Researcher: The target is CheY, or a CheY-like receiver domain, from Pseudomonadota.

Target sequence: MASPAKALNGLRILVVEDNFLAAEVIRVVLEDNGYTVVGPVGRVDDGVRLAEAEALDGAVLDVNLNGDRCFPIAETLRGRGVPFMFLTGYDSSSIPAELRDTQRLGKPILEQQLIDAIGDLLAG

Starting minibinder sequence: MSRLDRLGRRFSDPEDRRRLERNFDESLDALRAAGISEREIDRLIDVYAEDLEAFRELLREIRRAQ

Predicted complex (target, then binder):
Amino acid sequence: MASPAKALNGLRILVVEDNFLAAEVIRVVLEDNGYTVVGPVGRVDDGVRLAEAEALDGAVLDVNLNGDRCFPIAETLRGRGVPFMFLTGYDSSSIPAELRDTQRLGKPILEQQLIDAIGDLLAG
Amino acid sequence: MSRLDRLGRRFSDPEDRRRLERNFDESLDALRAAGISEREIDRLIDVYAEDLEAFRELLREIRRAQ
């Protein structure tokens, strides 16, 4: 029996990014690398809802979501044991102490850096 | 018509329009960081406003050609 031609069920990655076009670029990059994207969503409350409700293997969180911080989403994921990484501008100095060891990528995101970072994140 | 005007006319939610306006330069930078030319950016903007799945397919086509 031939293997299915469709993409394998990939690991599920939550994407929280308030920039509409950047979020879609991240989605396409992740999907092309075999991941299933949950979201993208751009608001903290939507991100918390998904972080509470969805089966997730990882997450990519923009720290600044239109002036709000992603940290409630990160705390929810941490409580569930879901690994995550931050996307940052220069304003990363306000990251809470319990989240300071979190993997980070600076914007603008180069695609291979994202894929490498996600791979490192999920390998543990 | 400017890129922002073309993209923004197709957002019905005023809050989404404001977020788009605030983040527009970052959006262009994200596309440029992905290796997308200015001409390709114009095509993507027009398609995005009409059909998000078509946008995703065009973006995949552009990436494969790189």
């Amino acid at each position: 029996m031939a293997s299915p031609a469709k993409a394998l069920n990939g690991l599920r990655i939550l994407v929280v990014e308030d920039n509409f076009l950047a979020a879609e670029v991240i989605r396409v990059v992740l999907e092309d690398n075999g991941y299933t994207v949950v979201g993208p969503v751009g608001r903290v409350d939507d991100g918390v809802r998904l972080a509470e409700a969805e089966a997730l293997d990882g997450a990519v969180l923009d720290v600044n979501l239109n002036g709000d911080r992603c940290f409630p989403i990160a705390e929810t994921l941490r409580g569930r044991g879901v690994p995550f990484m931050f996307l940052t501008g220069y304003d990363s100095s306000s990251i809470p102490a319990e989240l300071r060891d979190t993997q980070r990528l600076g914007k603008p995101i180069l695609e291979q850096q994202l894929i490498d970072a996600i791979g490192d994140l999920l390998a543990g | 018509m400017s890129r922002l005007d073309r993209l923004g006319r197709r957002f019905s939610d005023p809050e989404d329009r404001r977020r788009l306006e605030r983040n527009f330069d970052e959006s262009l930078d994200a596309l440029r960081a992905a290796g997308i030319s200015e001409r390709e950016i114009d095509r993507l903007i027009d398609v995005y406003a009409e059909d998000l799945e078509a946008f995703r397919e065009l973006l995949r086509e552009i990436r494969r050609a790189q």

Modeller: Every structure and outcome here is a computed prediction, untested by experiment.

Researcher: The first mutant combines Arg19→Leu, Glu26→Val, Ala33→Tyr and Arg63→Lys in the binder. Arg19 rests on the target's Phe20 and Asn66, Glu26 pairs with its Lys107, and Ala33 touches its Pro108. Arg63 meets target Val29 and forms salt bridges with Asp32 and Glu111.

Modeller: The set is predicted to destabilize the complex. Tyr33 reaches further, to target Ile109 and Leu110, but Val26 gives up the Lys107 salt bridge, and Lys63 keeps Glu111 while losing Asp32. Lost charge pairing may outweigh the extra packing, though no mutation is isolated.

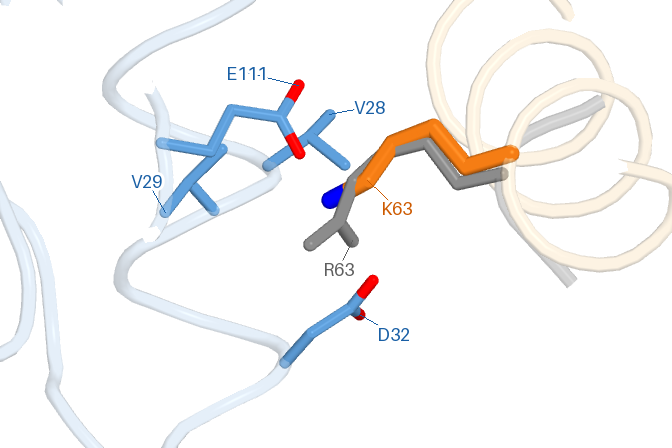
Binder Arg63→Lys beside target Val28, Val29, Asp32 and Glu111, with the old side chain gray, the new one orange and target residues blue. Each close-up shows one of several predicted models, with close polar atoms joined by dashes; the description keeps to bonds found in a majority of the models.

Researcher: What about Tyr48→Glu? That tyrosine, in the binder's third helix, lies against target Leu21.

Modeller: It is predicted to destabilize the complex severely, and no reliable binding arrangement emerges. A carboxylate is probably a poor substitute for a ring covering an exposed leucine.

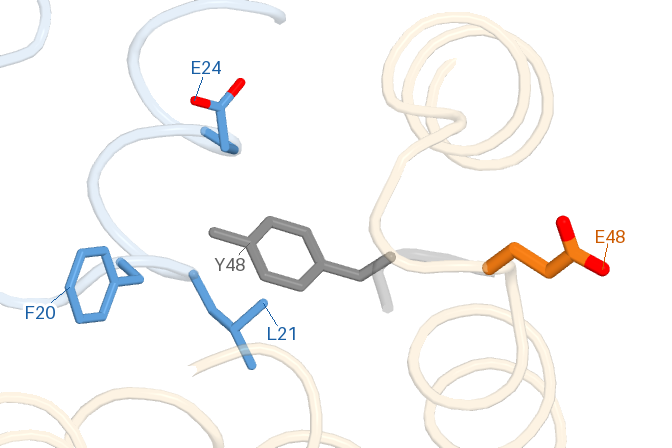
Tyr48→Glu, overlaid on the incumbent's pose, near target Phe20, Leu21 and Glu24.

Researcher: Arg60, in the fourth helix, touches target Val28 and forms salt bridges with Glu31 and Asp32. How does Arg60→Asn fare?

Modeller: The prediction is a less stable complex. Asn60 only grazes Val28 and makes neither salt bridge, so this acidic patch seems to favor a long, positive side chain.

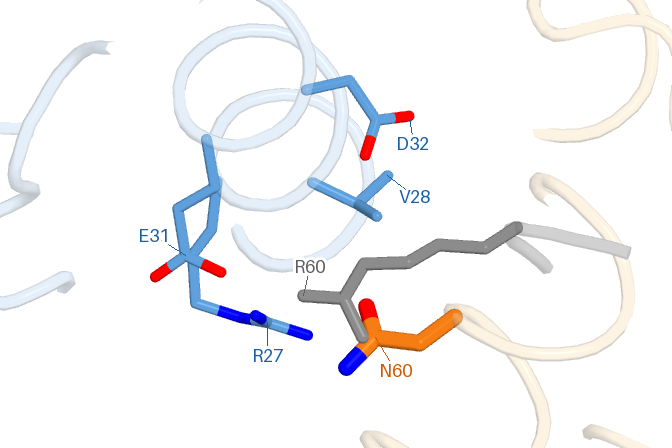
Arg60→Asn with target Arg27, Val28, Glu31 and Asp32.

Researcher: And Leu59→Glu, where the leucine sits against target Val25 and Val28?

Modeller: That should destabilize the complex greatly, according to the prediction, which cannot place the binder with confidence. Burying a charge against valines would cost hydration and offer no partner in return.

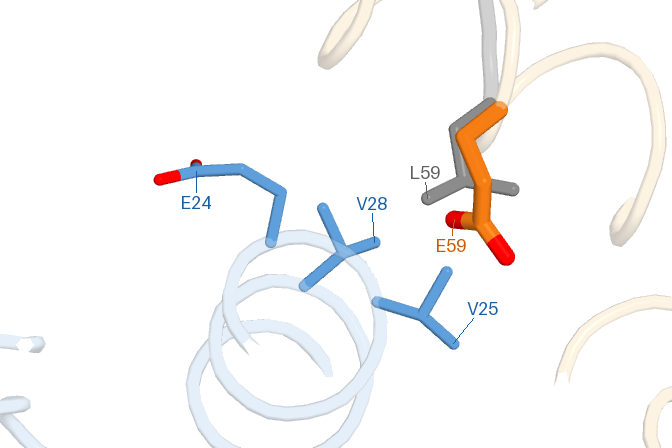
Leu59→Glu with target Glu24, Val25 and Val28.

Researcher: Take Asp29→Glu with Ala49→Leu. Asp29, in the second helix, brushes target Pro108, and Ala49, in the third, has no lasting target contact.

Modeller: Together they are predicted to destabilize the complex. Glu29 settles onto Pro108, Leu49 stays clear of the target, and binder Arg19 loses its contact with target Phe20. These shifts offer no clear explanation.

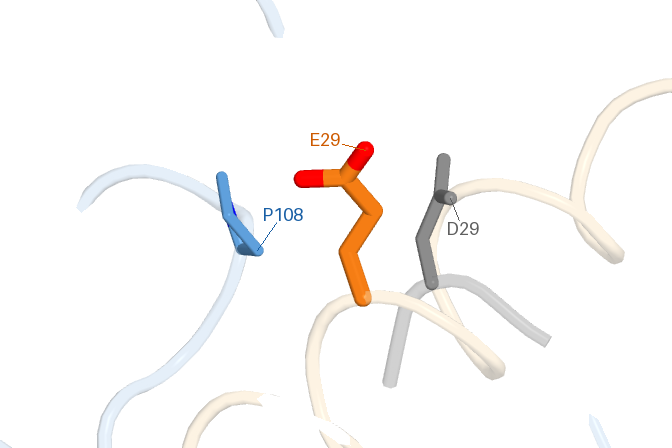
Asp29→Glu beside target Pro108.

Researcher: Now Phe11→Leu, Arg19→Leu, Glu26→Leu and Tyr48→Arg. Binder Phe11, in a loop, shares target Phe20 with Arg19, while Glu26 pairs with target Lys107 and Tyr48 covers Leu21.

Modeller: A large destabilization is predicted, with no dependable pose. Placing another charged residue beside target Leu21 is a plausible cause, but the Phe11 ring and the Lys107 salt bridge go too.

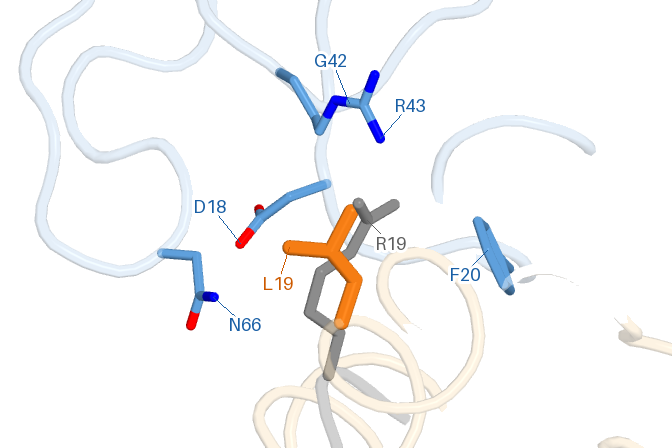
Arg19→Leu with target Asp18, Phe20 and Asn66.

Researcher: Ser27, in the second helix, hydrogen-bonds to target Asn19 and nestles against Leu21. What does Ser27→Asp do?

Modeller: It is predicted to destabilize the complex sharply, leaving the binder's placement uncertain. The site probably suits a small, neutral hydroxyl and has little room for something larger and charged.

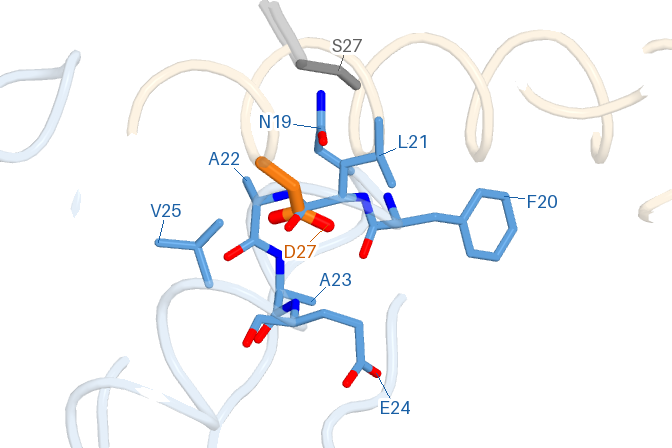
Ser27→Asp, overlaid on the incumbent's pose, near target Asn19, Leu21 and Ala22.

Researcher: Suppose we combine Arg19→Asn, Ser27→Ile, Leu52→Tyr and Arg63→His. Leu52 leans on target Glu24, and the others contact target Phe20, Asn19 and the Asp32 and Glu111 pair, respectively.

Modeller: The complex is predicted to be far less stable, and no trustworthy pose appears. Ile27 would add bulk and remove the hydroxyl, while His63 is shorter than arginine and mostly uncharged. Any of the four mutations could contribute.

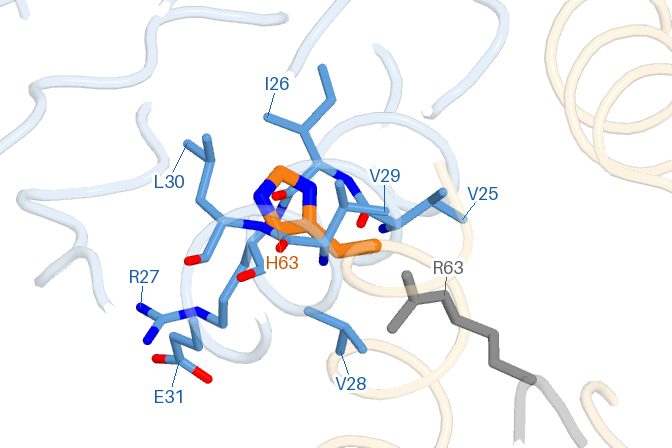
Arg63→His, overlaid on the incumbent's pose, near target Val25, Val28 and Val29.

Researcher: How about Leu7→Met, Phe11→Tyr, Glu15→Lys and Tyr48→Leu? Leu7, in the first helix, and Tyr48 touch target Leu21, Phe11 touches Phe20, and Glu15 skims Asn66.

Modeller: This mutant is predicted to destabilize the complex. Met7 and Tyr11 keep their partners, Lys15 makes no stable contact, and Leu48 switches to target Phe20. Binder Asp16 and Arg19 lose Phe20, and Arg22 loses its hydrogen bond to target Asn66. That loosening of the second helix may explain the result.

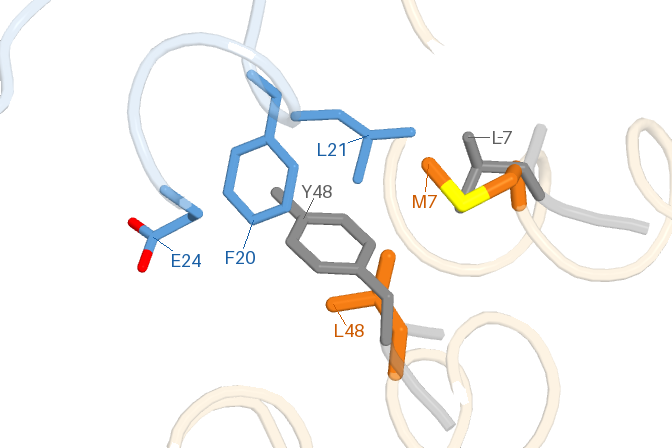
Tyr48→Leu and Leu7→Met with target Phe20, Leu21 and Glu24.

Researcher: Consider Leu31→Phe and Ala34→Leu, both in the second helix. Leu31 hardly reaches target Leu21 and Val25, and Ala34 has no consistent contact.

Modeller: The pair is predicted to stabilize the complex, so this mutant becomes the incumbent. Phe31 presses on Leu21 and Val25, Leu34 also meets Val25, and binder Arg19 gains a hydrogen bond to the backbone of target Asp18. Larger nonpolar side chains probably fill space over the hydrophobic patch, though their shares cannot be separated.

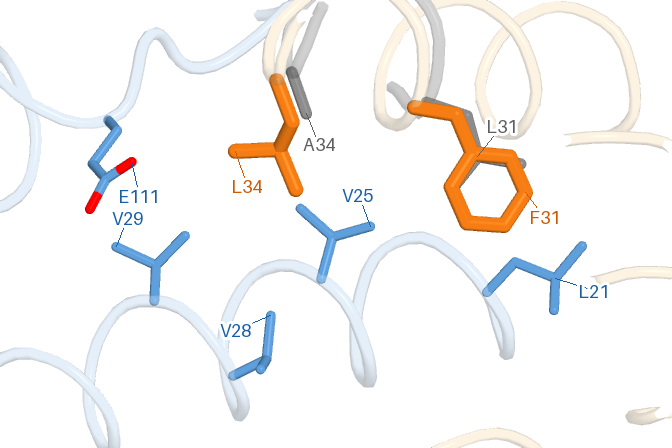
Leu31→Phe and Ala34→Leu with target Leu21, Val25, Val28 and Val29.

Researcher: On that incumbent, what about Asp29→Glu alone? Asp29 lightly touches target Tyr90 and Pro108.

Modeller: Predicted stability is essentially unchanged, and the incumbent stays. Glu29 only grazes Pro108, as befits a peripheral position. This casts suspicion on Ala49→Leu in the earlier pair, although the background differs.

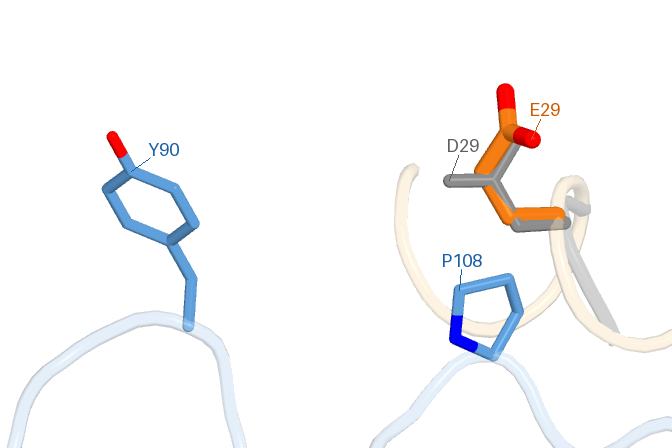
Asp29→Glu near target Tyr90 and Pro108.

Researcher: Try Asp16→Glu with Asn23→Thr. Asp16 lies against target Phe20, and Asn23 hydrogen-bonds to target Asp18 and, through a backbone contact, Asn19.

Modeller: They are predicted to destabilize the complex. Glu16 drifts off the target, and Thr23 touches Asn19 but makes neither hydrogen bond. Threonine may be too short to reach those partners, though losing the Phe20 contact could also matter.

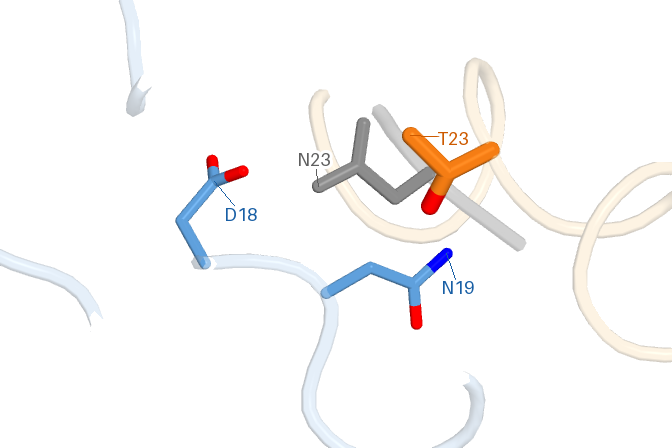
Asn23→Thr with target Asp18 and Asn19.

Researcher: What happens with Leu59→Lys? In the incumbent, Leu59 rests on target Val28.

Modeller: Strong destabilization is predicted, without a credible pose. Both charges have now fared badly here, which suggests the position needs a hydrophobic side chain.

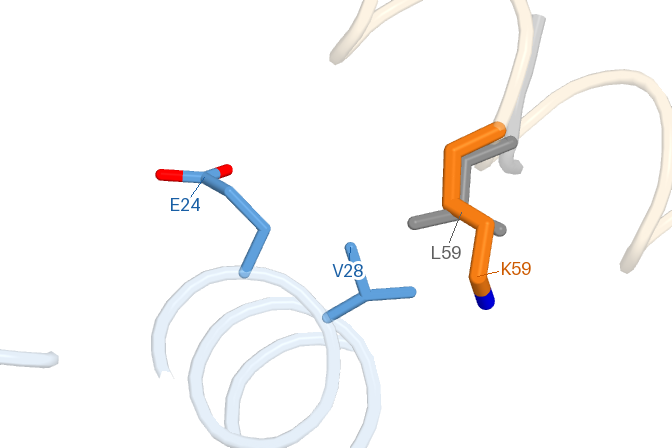
Leu59→Lys with target Glu24 and Val28.

Researcher: And Asp16→Asn with Phe31→Arg? Asp16 touches target Phe20, and Phe31 covers Leu21 and Val25.

Modeller: These are predicted to destabilize the complex heavily, and the binder finds no convincing position. Arg31 is the likelier cause, since it would bring charge onto the hydrophobic patch, but it is not tested alone.

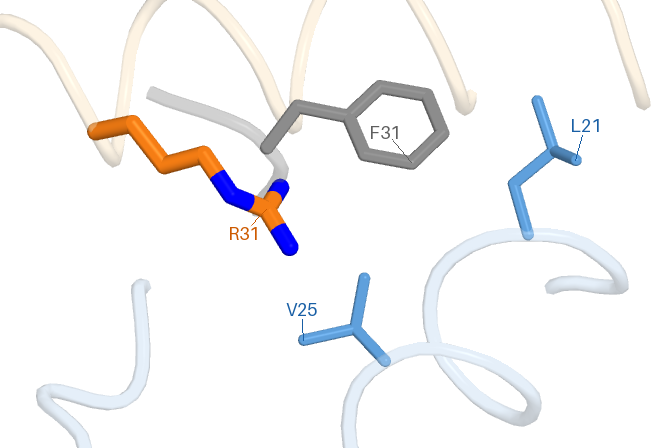
Phe31→Arg, overlaid on the incumbent's pose, near target Leu21 and Val25.

Researcher: Another mutant has Asp29→Leu, Phe31→Ile, Ala33→Ile and Leu59→Glu. Asp29 and Ala33 skirt the target loop around Pro108, Phe31 covers target Leu21 and Val25, and Leu59 meets Val28.

Modeller: The prediction shows a much less stable complex with no settled pose. Leu59→Glu did as much by itself in the starting design, so we learn little about the other three.

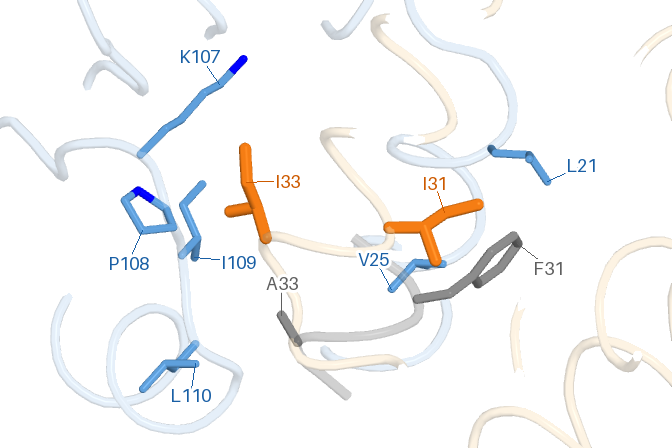
Phe31→Ile and Ala33→Ile with target Leu21, Val25 and Pro108.

Researcher: Gly8, in the first helix, has no regular contact with the target. What about Gly8→Ala?

Modeller: It is predicted to stabilize the complex and is carried forward into a new incumbent. Ala8 stays away from the target too, so contacts do not explain this. Alanine favors helices more than glycine does, and may steady the binder's fold.

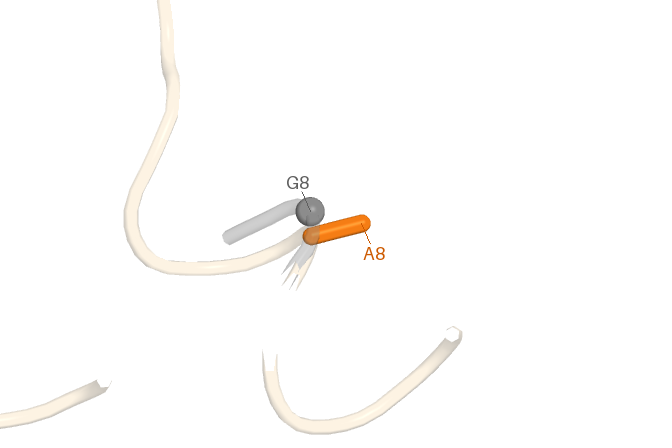
Gly8→Ala, with no target residue close enough to draw.

Researcher: Then Leu7→Ala, Arg17→Val, Asn23→His and Asp29→Ala. Leu7 touches target Leu21, Arg17 has no persistent contact, Asn23 bonds with target Asp18 and Asn19, and Asp29 brushes Pro108.

Modeller: This combination is predicted to stabilize the complex and takes over as the incumbent. His23 keeps the hydrogen bonds and adds packing on Asp18. Ala7 leaves target Leu21, but binder Leu20 and Phe24 now meet it. Val17 remains off the target, Ala29 still skims Pro108, and binder Ala30 loses target Ala22. A closer fit of the second helix may be responsible, but no single mutation can take the credit.

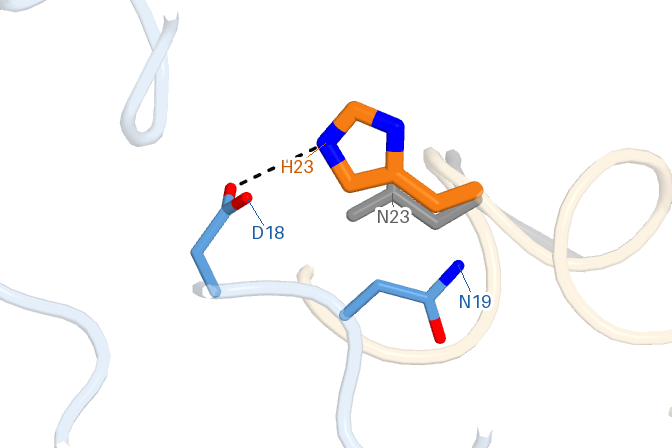
Asn23→His with target Asp18 and Asn19.

Researcher: What of Arg19→Phe? Arg19 now rests on target Asp18 and Phe20 and hydrogen-bonds to the Asp18 backbone.

Modeller: It is predicted to destabilize the complex greatly. Phe19 touches target Asp18 and Asn66 but loses Phe20 and the backbone bond. Binder Arg22 and His23 also lose their hydrogen bonds to Asn66 and Asp18, and binder Leu20 leaves target Leu21, despite some new packing elsewhere. Arginine's reach and hydrogen-bond donors probably support this whole polar network.

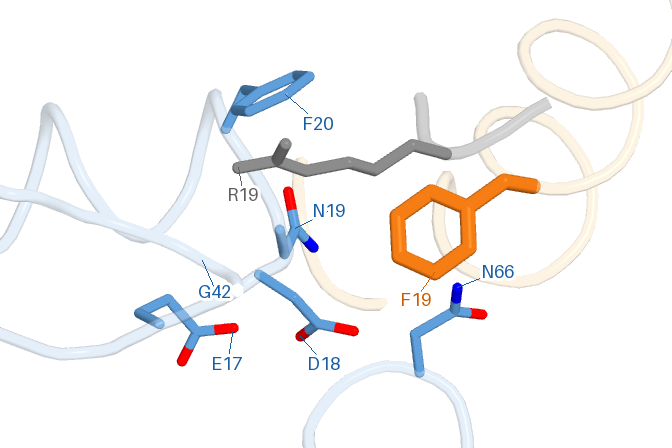
Arg19→Phe with target Asp18, Asn19, Phe20 and Asn66.

Researcher: Which design is best overall?

Modeller: The incumbent carrying Leu7→Ala, Gly8→Ala, Arg17→Val, Asn23→His, Asp29→Ala, Leu31→Phe and Ala34→Leu. It is predicted to form a far more stable complex than the starting design, with a confidently modelled interface.

Final sequence: MSRLDRAARRFSDPEDVRRLERHFDESLAAFRALGISEREIDRLIDVYAEDLEAFRELLREIRRAQ

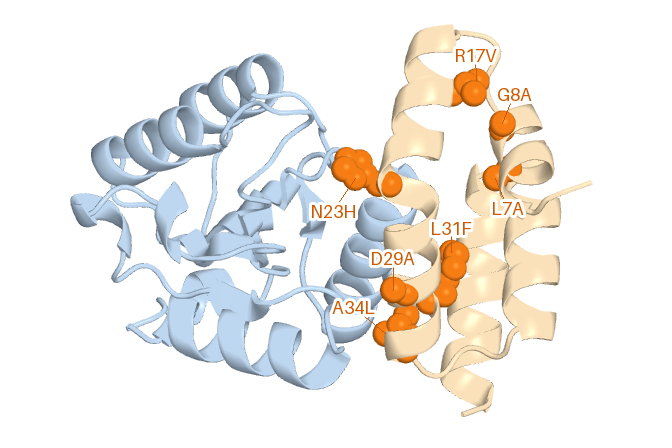
The final complex, with the target pale blue, the binder pale orange and side chains that differ from the start as orange spheres.

Researcher: So what does this target want from a binder?

Modeller: The predictions favor nonpolar cover over target Phe20, Leu21, Val25 and Val28. Binder Phe11, Leu20, Phe24, Phe31, Leu34, Tyr48, Phe55 and Leu59 supply it, and the larger residues at 31 and 34 help as a pair.

Around target Asp18, Asn19 and Asn66, they favor hydrogen bonding from binder Arg19, Arg22 and His23, with a small serine at 27. Charge belongs at the rim, where binder Arg56, Arg60 and Arg63 pair with target Glu24, Glu31, Asp32 and Glu111, and binder Glu26 meets target Lys107. Away from the interface, alanine is preferred to glycine at binder position 8.

They argue against charge at binder positions 48 and 59, and probably 31, against larger side chains at 27, and against replacing Arg19 or Arg60 with residues that cannot keep their polar contacts.